The starting design was a 70-residue minibinder that laid its third and fourth helices, and the loop between them, against a mostly loop-built surface of an alkyl hydroperoxide reductase from Actinoplanes.

Target sequence: MRAVTGLLACLPLFLGACAADAEAADSPFAACTALPSTPTANSLPDLKLPCFTGQEQVSLRSLRGPAVVNIWASWCQPCRKELPIMQQLADTAGDRLTVLGVDTGDSREAGASFAADKSVTFPTLFDEDRKLVNAVGGINLPVTVFLDATGKTYVNLLPLDAAKLTAMIKEHTGVAVTL

Starting binder sequence: QEYSLSELLSGDFTEDFVRENPDLTDQEKMRKAQEAFRKALEEEGIDVNERAIQEFLNVFFYGFKLYIQQ

The predicted pose of the binder on its target:
């Protein structure tokens, strides 16, 4: 046990920055209020998850397709390459296709920092307990769920590059995008 | 097919699994392998959601994905 002044030297160096980041870390994600909803239940699990920004509860069953739901975590190595591609999709598709993130099994600080480092801003839910990925039968990330305009879903369990993402969007939602 | 955790962790599992399931797509192989791990971990009383378990699964499935996609 070391109760020396040296214990405090590391702490003062990062005290303000670390404390501010831990307590007041800003969300990089857009609010979930713009997410399109429908009274007709889709095939997503019957779950409500807090919006990462603002923490309002969002019902997955009320999400209106076409949509892509990308389940990720900051510690997921393939997710690091995939998430910027999902942001490019959100930018390119605009209102033609909803991109919704789900930060899974993560701390809010780690998820926010990771997304900020990747310039990711699409609306994102926070799922600390991994409720969605478990409900769709995945245990390994990333998982991407495609939702079409009729409410039908397809669960993808493999990492996506731009070409595979484009093809799967067309196949499972009918939306054509160029990435 | 049910797998024990010791069978899943055997050095031969991935090769044996692919050989036993030649007609499954890569997505179906992923789903079946993940279901097998979930069931075996639950049977052993292991919380699949614990960070250490998730980190192990990340490493295991990285190798599994490389094998099935070659």
């Amino acid at each position: 046990m070391r109760a020396v002044t040296g214990l405090l030297a590391c702490l003062p160096l990062f005290l303000g920055a670390c404390a501010a980041d831990a307590e007041a870390a800003d969300s990089p994600f857009a609010a979930c209020t713009a997410l399109p909803s429908t009274p007709t239940a889709n095939s997503l699990p019957d779950l409500k998850l807090p919006c990462f920004t603002g923490q309002e509860q969002v019902s997955l069953r009320s999400l209106r397709g076409p949509a892509v739901v990308n389940i990720w975590a900051s510690w997921c190595q393939p997710c690091r390459k995939e998430l910027p591609i999902m942001q490019q999709l959100a930018d390119t598709a605009g209102d033609r296709l909803t991109v919704l993130g789900v930060d899974t099994g993560d701390s809010r600080e780690a998820g926010a920092s990771f997304a900020a480092d990747k310039s990711v801003t699409f609306p994102t839910l926070f799922d600390e307990d991994r409720k969605l990925v478990n409900a769709v039968g995945g245990i390994n990330l990333p998982v991407t769920v495609f939702l079409d305009a009729t409410g039908k879903t397809y669960v993808n369990l493999l990492p996506l590059d731009a070409a595979k993402l484009t093809a799967m969007i067309k196949e499972h939602t009918g939306v054509a995008v160029t990435l | 097919q049910e797998y024990s955790l010791s069978e899943l962790l055997s050095g031969d599992f991935t090769e044996d699994f692919v050989r036993e399931n030649p007609d499954l797509t890569d997505q179906e192989k992923m789903r079946k392998a993940q279901e097998a791990f979930r069931k075996a971990l639950e049977e052993e009383g292991i919380d699949v959601n614990e960070r250490a378990i998730q980190e192990f699964l990340n490493v295991f499935f990285y190798g599994f994905k490389l094998y099935i996609q070659q």

Helix 3 ran from the target's Asn156, Leu157 and Leu158 to its Gly138, Ile139 and Asn140. The connecting loop met the target's Arg130 and Asn134, while helix 4 touched Trp75, Arg130, Ile139, Asn140 and Pro159. Residues numbered above 70 always belong to the target. Every structure here, and every gain, loss or tie, was estimated by computation rather than measured. Each mutant was built on and compared with the best design so far, the incumbent.

The first mutant was Q27M+R51H. In helix 3, Gln27 hydrogen-bonded to the target's Asn156 and Leu157 backbone, while Arg51 in helix 4 rested on Trp75. Predicted binding was reduced. His51 still touched Trp75, and Met27 lay against Asn156, Leu157 and Leu158 without hydrogen bonds. Losing the amide may have mattered, though the substitutions were not separated.

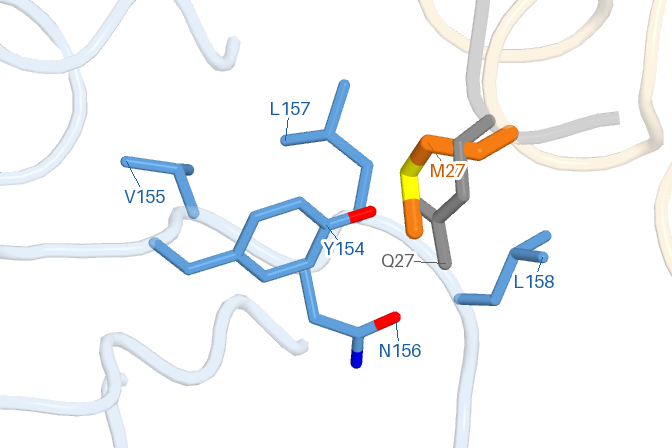
Q27M beside the target's Tyr154 to Leu158, with the old side chain gray, the new one orange and target residues blue. Only one of the repeated predictions is pictured each time, with dashes for its possible hydrogen bonds; the discussion ignores those that don't recur across predictions.

Q27N shortened the same glutamine, which also leaned on the target's Leu158, by one carbon. This mutant was predicted to bind more tightly and became the incumbent. Asn27 hydrogen-bonded to Tyr154 and the backbone of Val155 and Leu157, and the binder's Asn58 and Lys65 gained bonds to Asn140. The benefit may have come partly from this wider settling of the interface.

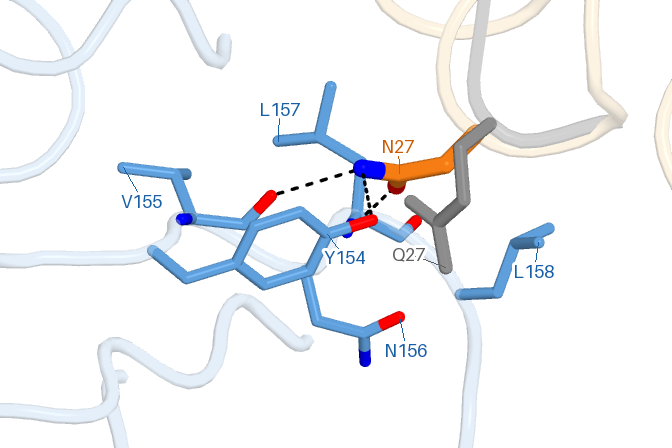
Q27N with the target's Tyr154, Val155, Asn156, Leu157 and Leu158.

F37M replaced a helix 3 phenylalanine that only grazed the target's Ile139. It was predicted to be harmless but no real help, and was not kept. Met37 sat against Ile139, but the binder's Val48 lost that contact, and Gln34 and Asn58 lost bonds to Asn140, perhaps cancelling any gain.

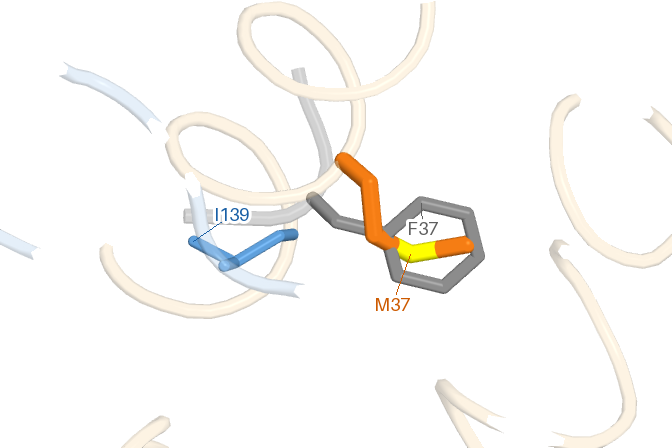
F37M next to the target's Ile139.

In N49D+K65M, the loop residue Asn49 had hydrogen-bonded to the target's Arg130 and Asn134, and Lys65 in helix 4 had bonded to Asn140 while touching Leu158 and Pro159. Predicted affinity increased, and both substitutions were carried forward. Asp49 formed a salt bridge with Arg130 and kept the Asn134 bond, while Met65 stayed on Leu158 and Pro159. An acid suits a neighboring arginine, and methionine a nonpolar patch, so either could have contributed.

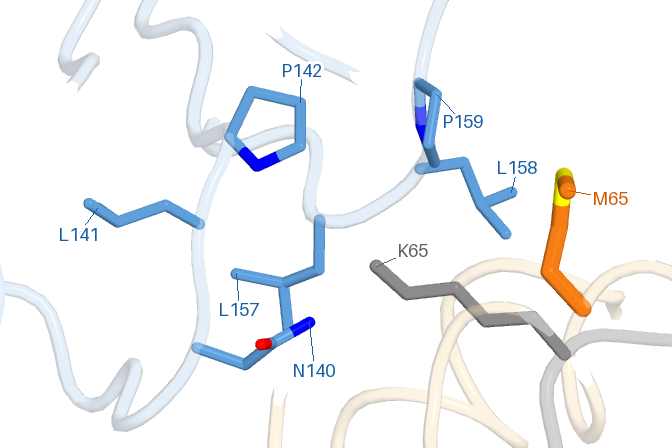
K65M among the target's Asn140 to Pro142 and Leu157 to Pro159.

R31F+D49E altered Arg31, which lay on the target's Leu157 from helix 3, and the salt-bridging Asp49. The calculation disfavored the pair. Phe31 spread onto Gly137 and Val155, but Glu49 made no salt bridge, and the binder's Gln54 no longer lay against Arg130. The added nonpolar contact apparently did not offset those losses.

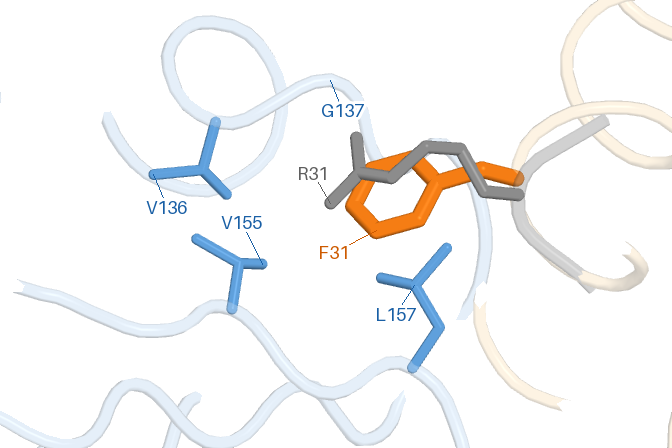
R31F with the target's Val136, Gly137, Val155 and Leu157.

N27Q restored glutamine where asparagine bonded to the target's Tyr154 and nearby backbone. Predicted binding was essentially unchanged, so Asn27 stayed. Gln27 missed Tyr154 but kept the backbone bonds to Val155 and Leu157. Asparagine's earlier advantage therefore seemed to depend on the rest of the binder.

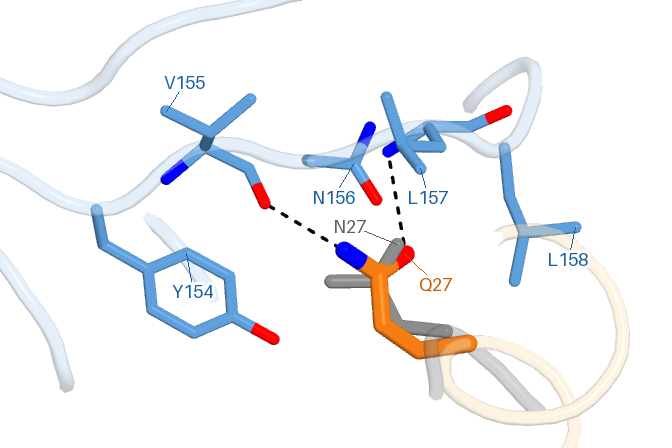
N27Q alongside the target's Tyr154 to Leu158.

M30F put a ring in place of the helix 3 methionine resting on the target's Leu157 and Leu158. The mutant was predicted to bind more weakly. Phe30 touched the same leucines, so the contacts did not explain the drop, although a rigid ring may fit less comfortably than a flexible chain.

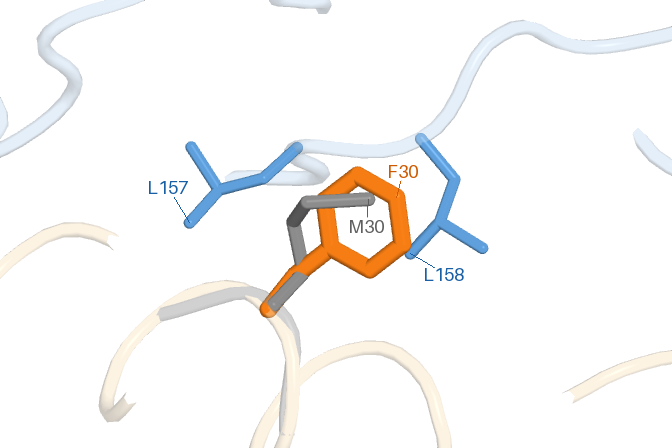
M30F against the target's Leu157 and Leu158.

D49E, now alone, lengthened the acid that engaged the target's Arg130 and Asn134. Predicted affinity decreased. Glu49 retained the salt bridge and hydrogen bond, but no longer nestled against Arg130, and the binder's Arg51 and Gln54 came away from Trp75. The extra carbon probably disturbed the local fit, and could have accounted for the decline with R31F+D49E too.

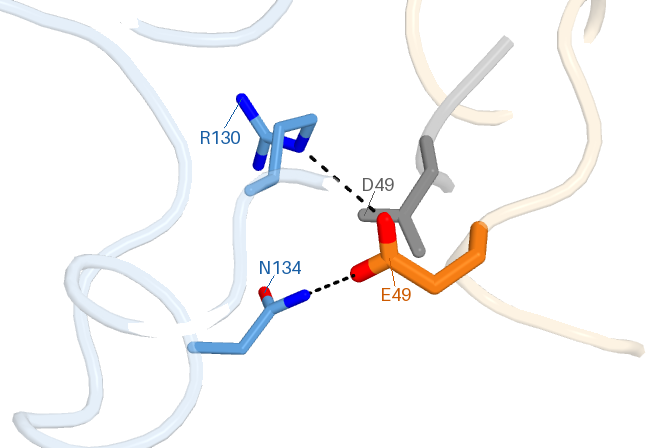
D49E facing the target's Arg130 and Asn134.

Q34W+Q54D changed two glutamines that hydrogen-bonded to the target's Ile139 backbone from helices 3 and 4. Gln54 also bonded to Arg130 and touched Trp75. The pair was predicted to be very harmful. Trp34 bonded to the Gly137 backbone instead, Asp54 had no lasting contact, and the binder's Arg38 lost Asn134, Gly138 and Ile139. Bulk at one position, short reach at the other, or both may have broken up this network.

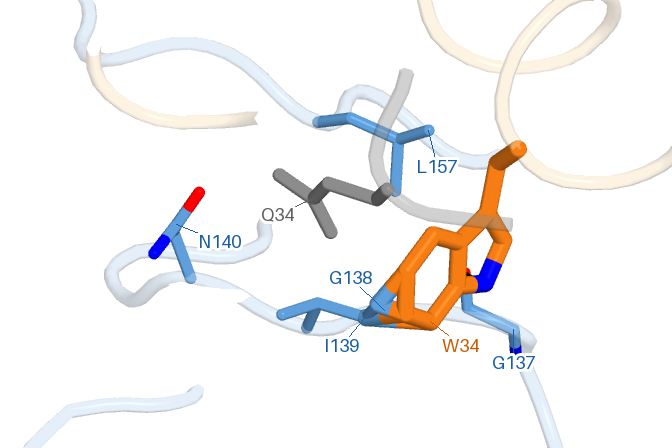
Q34W near the target's Gly137 to Asn140 and Leu157.

D49Q+R51T removed the acid paired with the target's Arg130 and the arginine lying on Trp75. Predicted binding was reduced. Gln49 kept only the Asn134 bond, and Thr51 made no stable contact. A neutral amide cannot form a salt bridge, and threonine was probably too short, but their shares of the loss were unresolved.

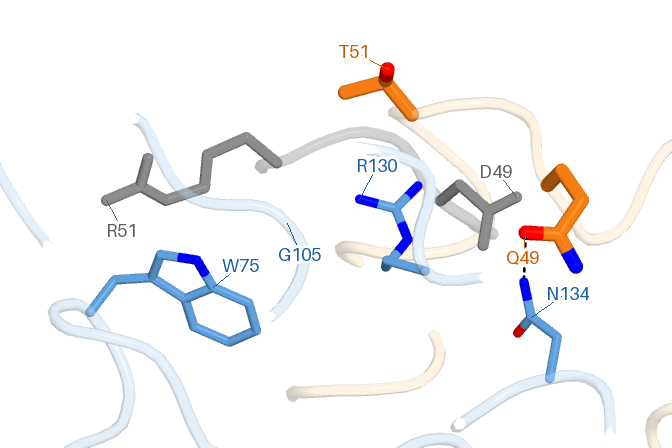
D49Q+R51T with the target's Trp75, Gly105, Arg130 and Asn134.

N27Q+E55W again replaced the asparagine bonded to the target's Tyr154, along with Glu55, which touched Trp75 from helix 4. This combination was disfavored by the calculation. Gln27 bonded to Asn156 and the Leu157 backbone, while Trp55 hardly met Trp75 and the binder's Arg51 lost it. Since N27Q alone had been neutral, the bulky tryptophan was the likelier cause.

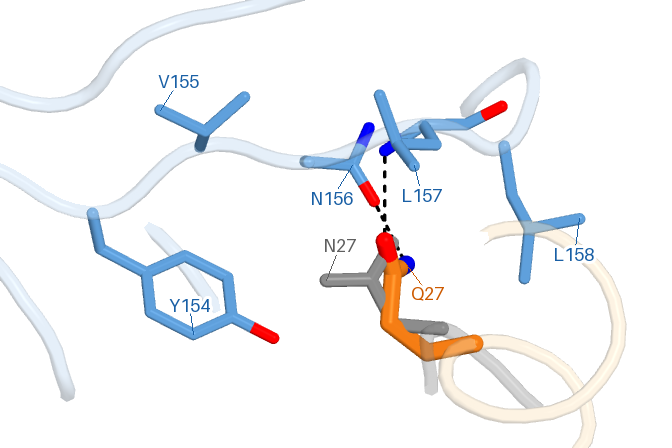
N27Q beside the target's Tyr154 to Leu158.

R51N+Q54R changed two helix 4 residues resting on the target's Trp75, with Gln54 also bonding to Arg130 and the Ile139 backbone. It was predicted to bind more weakly. Asn51 fell out of contact, Arg54 brought positive charge close to Arg130, and the binder's Asp49 lost its salt bridge. Repulsion and the lost hold on Trp75 were both plausible causes.

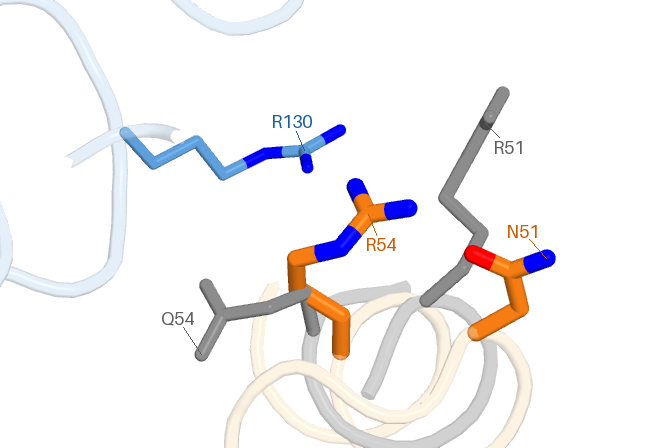
Q54R and R51N near the target's Arg130, with the old binder laid onto the new pose.

N27I+F61N exchanged the amide bonded to the target's Tyr154, Val155 and Leu157 for a hydrocarbon, and the helix 4 ring lying on Asn140 for an amide. Predicted affinity decreased sharply. The mutant could not be placed reliably on the target, so its contacts were unknown. Isoleucine cannot make those side-chain hydrogen bonds and asparagine offers little nonpolar surface, but neither could be singled out.

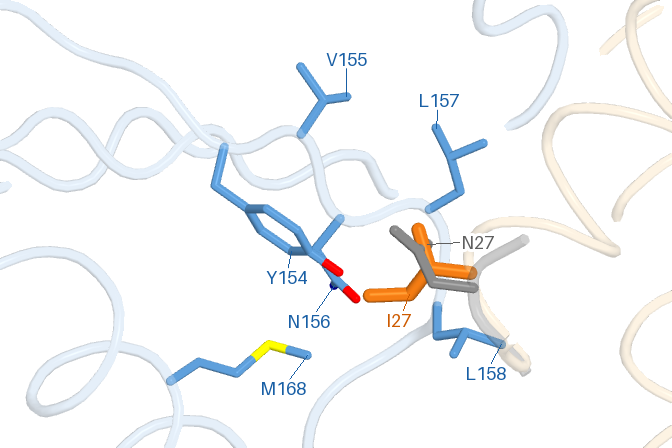
N27I with the target's Tyr154 to Leu158 and Met168, the mutant laid onto the earlier design's pose.

T14F+E50D involved Thr14 in helix 2 and Glu50 in the loop, neither in regular contact with the target. The pair was predicted to be helpful and became the incumbent. The new residues stayed clear of the target too, but the binder's Gln34 regained its bond to the Asn140 backbone, and Val48 and Phe61 met Ile139. Any effect was presumably indirect, and could not be assigned to either substitution.

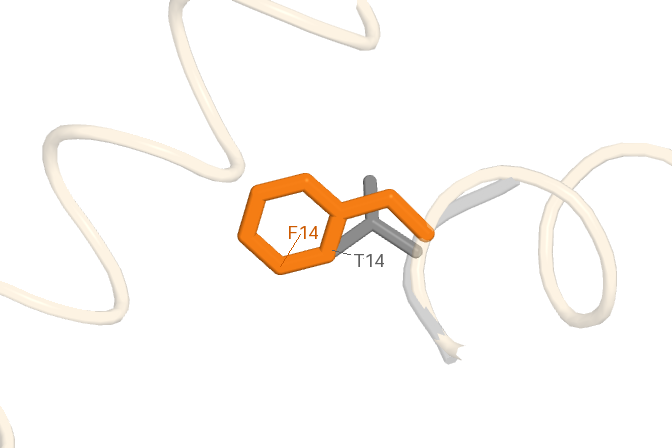
T14F, with no target residue close enough to be drawn.

N58W replaced a helix 4 asparagine that touched the target's Trp75 and Cys76 and hydrogen-bonded to Asn140 and the backbone of Gln77 and Leu141. Predicted binding was greatly reduced. Trp58 lay against Trp75, Cys76, Pro78 and Asn140, but all of that position's hydrogen bonds vanished. A large ring seemed a poor replacement for a small amide amid such polar partners.

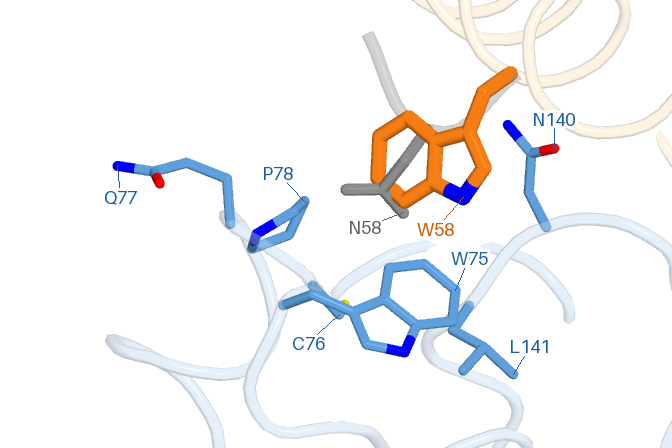
N58W among the target's Trp75 to Pro78, Asn140 and Leu141.

Q34I+D49E altered the glutamine bonded to the target's Ile139 and Asn140 backbone, and the aspartate paired with Arg130. It was predicted to be harmful. Ile34 touched Ile139 without hydrogen bonds, and Glu49 held only Asn134. D49E had already been disfavored alone, so isoleucine's own cost remained uncertain.

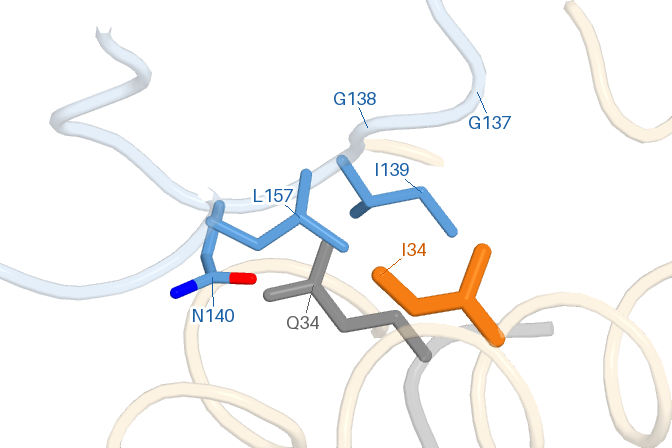
Q34I near the target's Gly137 to Asn140 and Leu157.

The best design overall carried T14F+Q27N+N49D+E50D+K65M. It was predicted to bind far more tightly than the starting design, with a confidently modelled interface.

Final binder sequence: QEYSLSELLSGDFFEDFVRENPDLTDNEKMRKAQEAFRKALEEEGIDVDDRAIQEFLNVFFYGFMLYIQQ

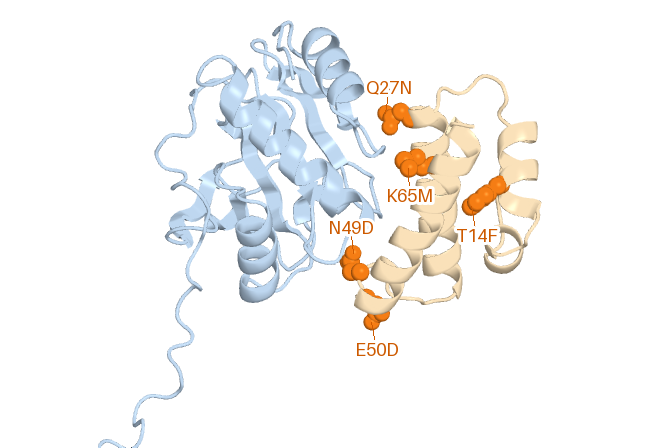
The whole final complex, with the target pale blue, the binder pale orange and side chains that differ from the start as orange spheres.

Against this target, the predictions favored well-placed polar side chains supported by nonpolar contacts. The clearest preferences were for asparagine over tryptophan at binder position 58, bonding to Asn140 and nearby backbone, and aspartate over glutamate at 49, facing Arg130 and Asn134. Position 27 suited either amide, asparagine or glutamine, against the Val155 to Leu157 backbone. Glutamines at 34 and 54, bonding to the Ile139 backbone, also appeared worth keeping, though they were only changed in pairs.

Around these, the favored design placed Met30, Arg31 and Met65 on the target's Leu157 to Pro159 stretch, Arg38, Val48, Leu57 and Phe61 on Ile139, and Arg51 and Glu55 on Trp75. The calculations argued against large rings at 30, 58 and probably 55. More tentatively, they discouraged nonpolar replacements for the hydrogen-bonding amides, short side chains at 51, and positive charge beside the target's Arg130.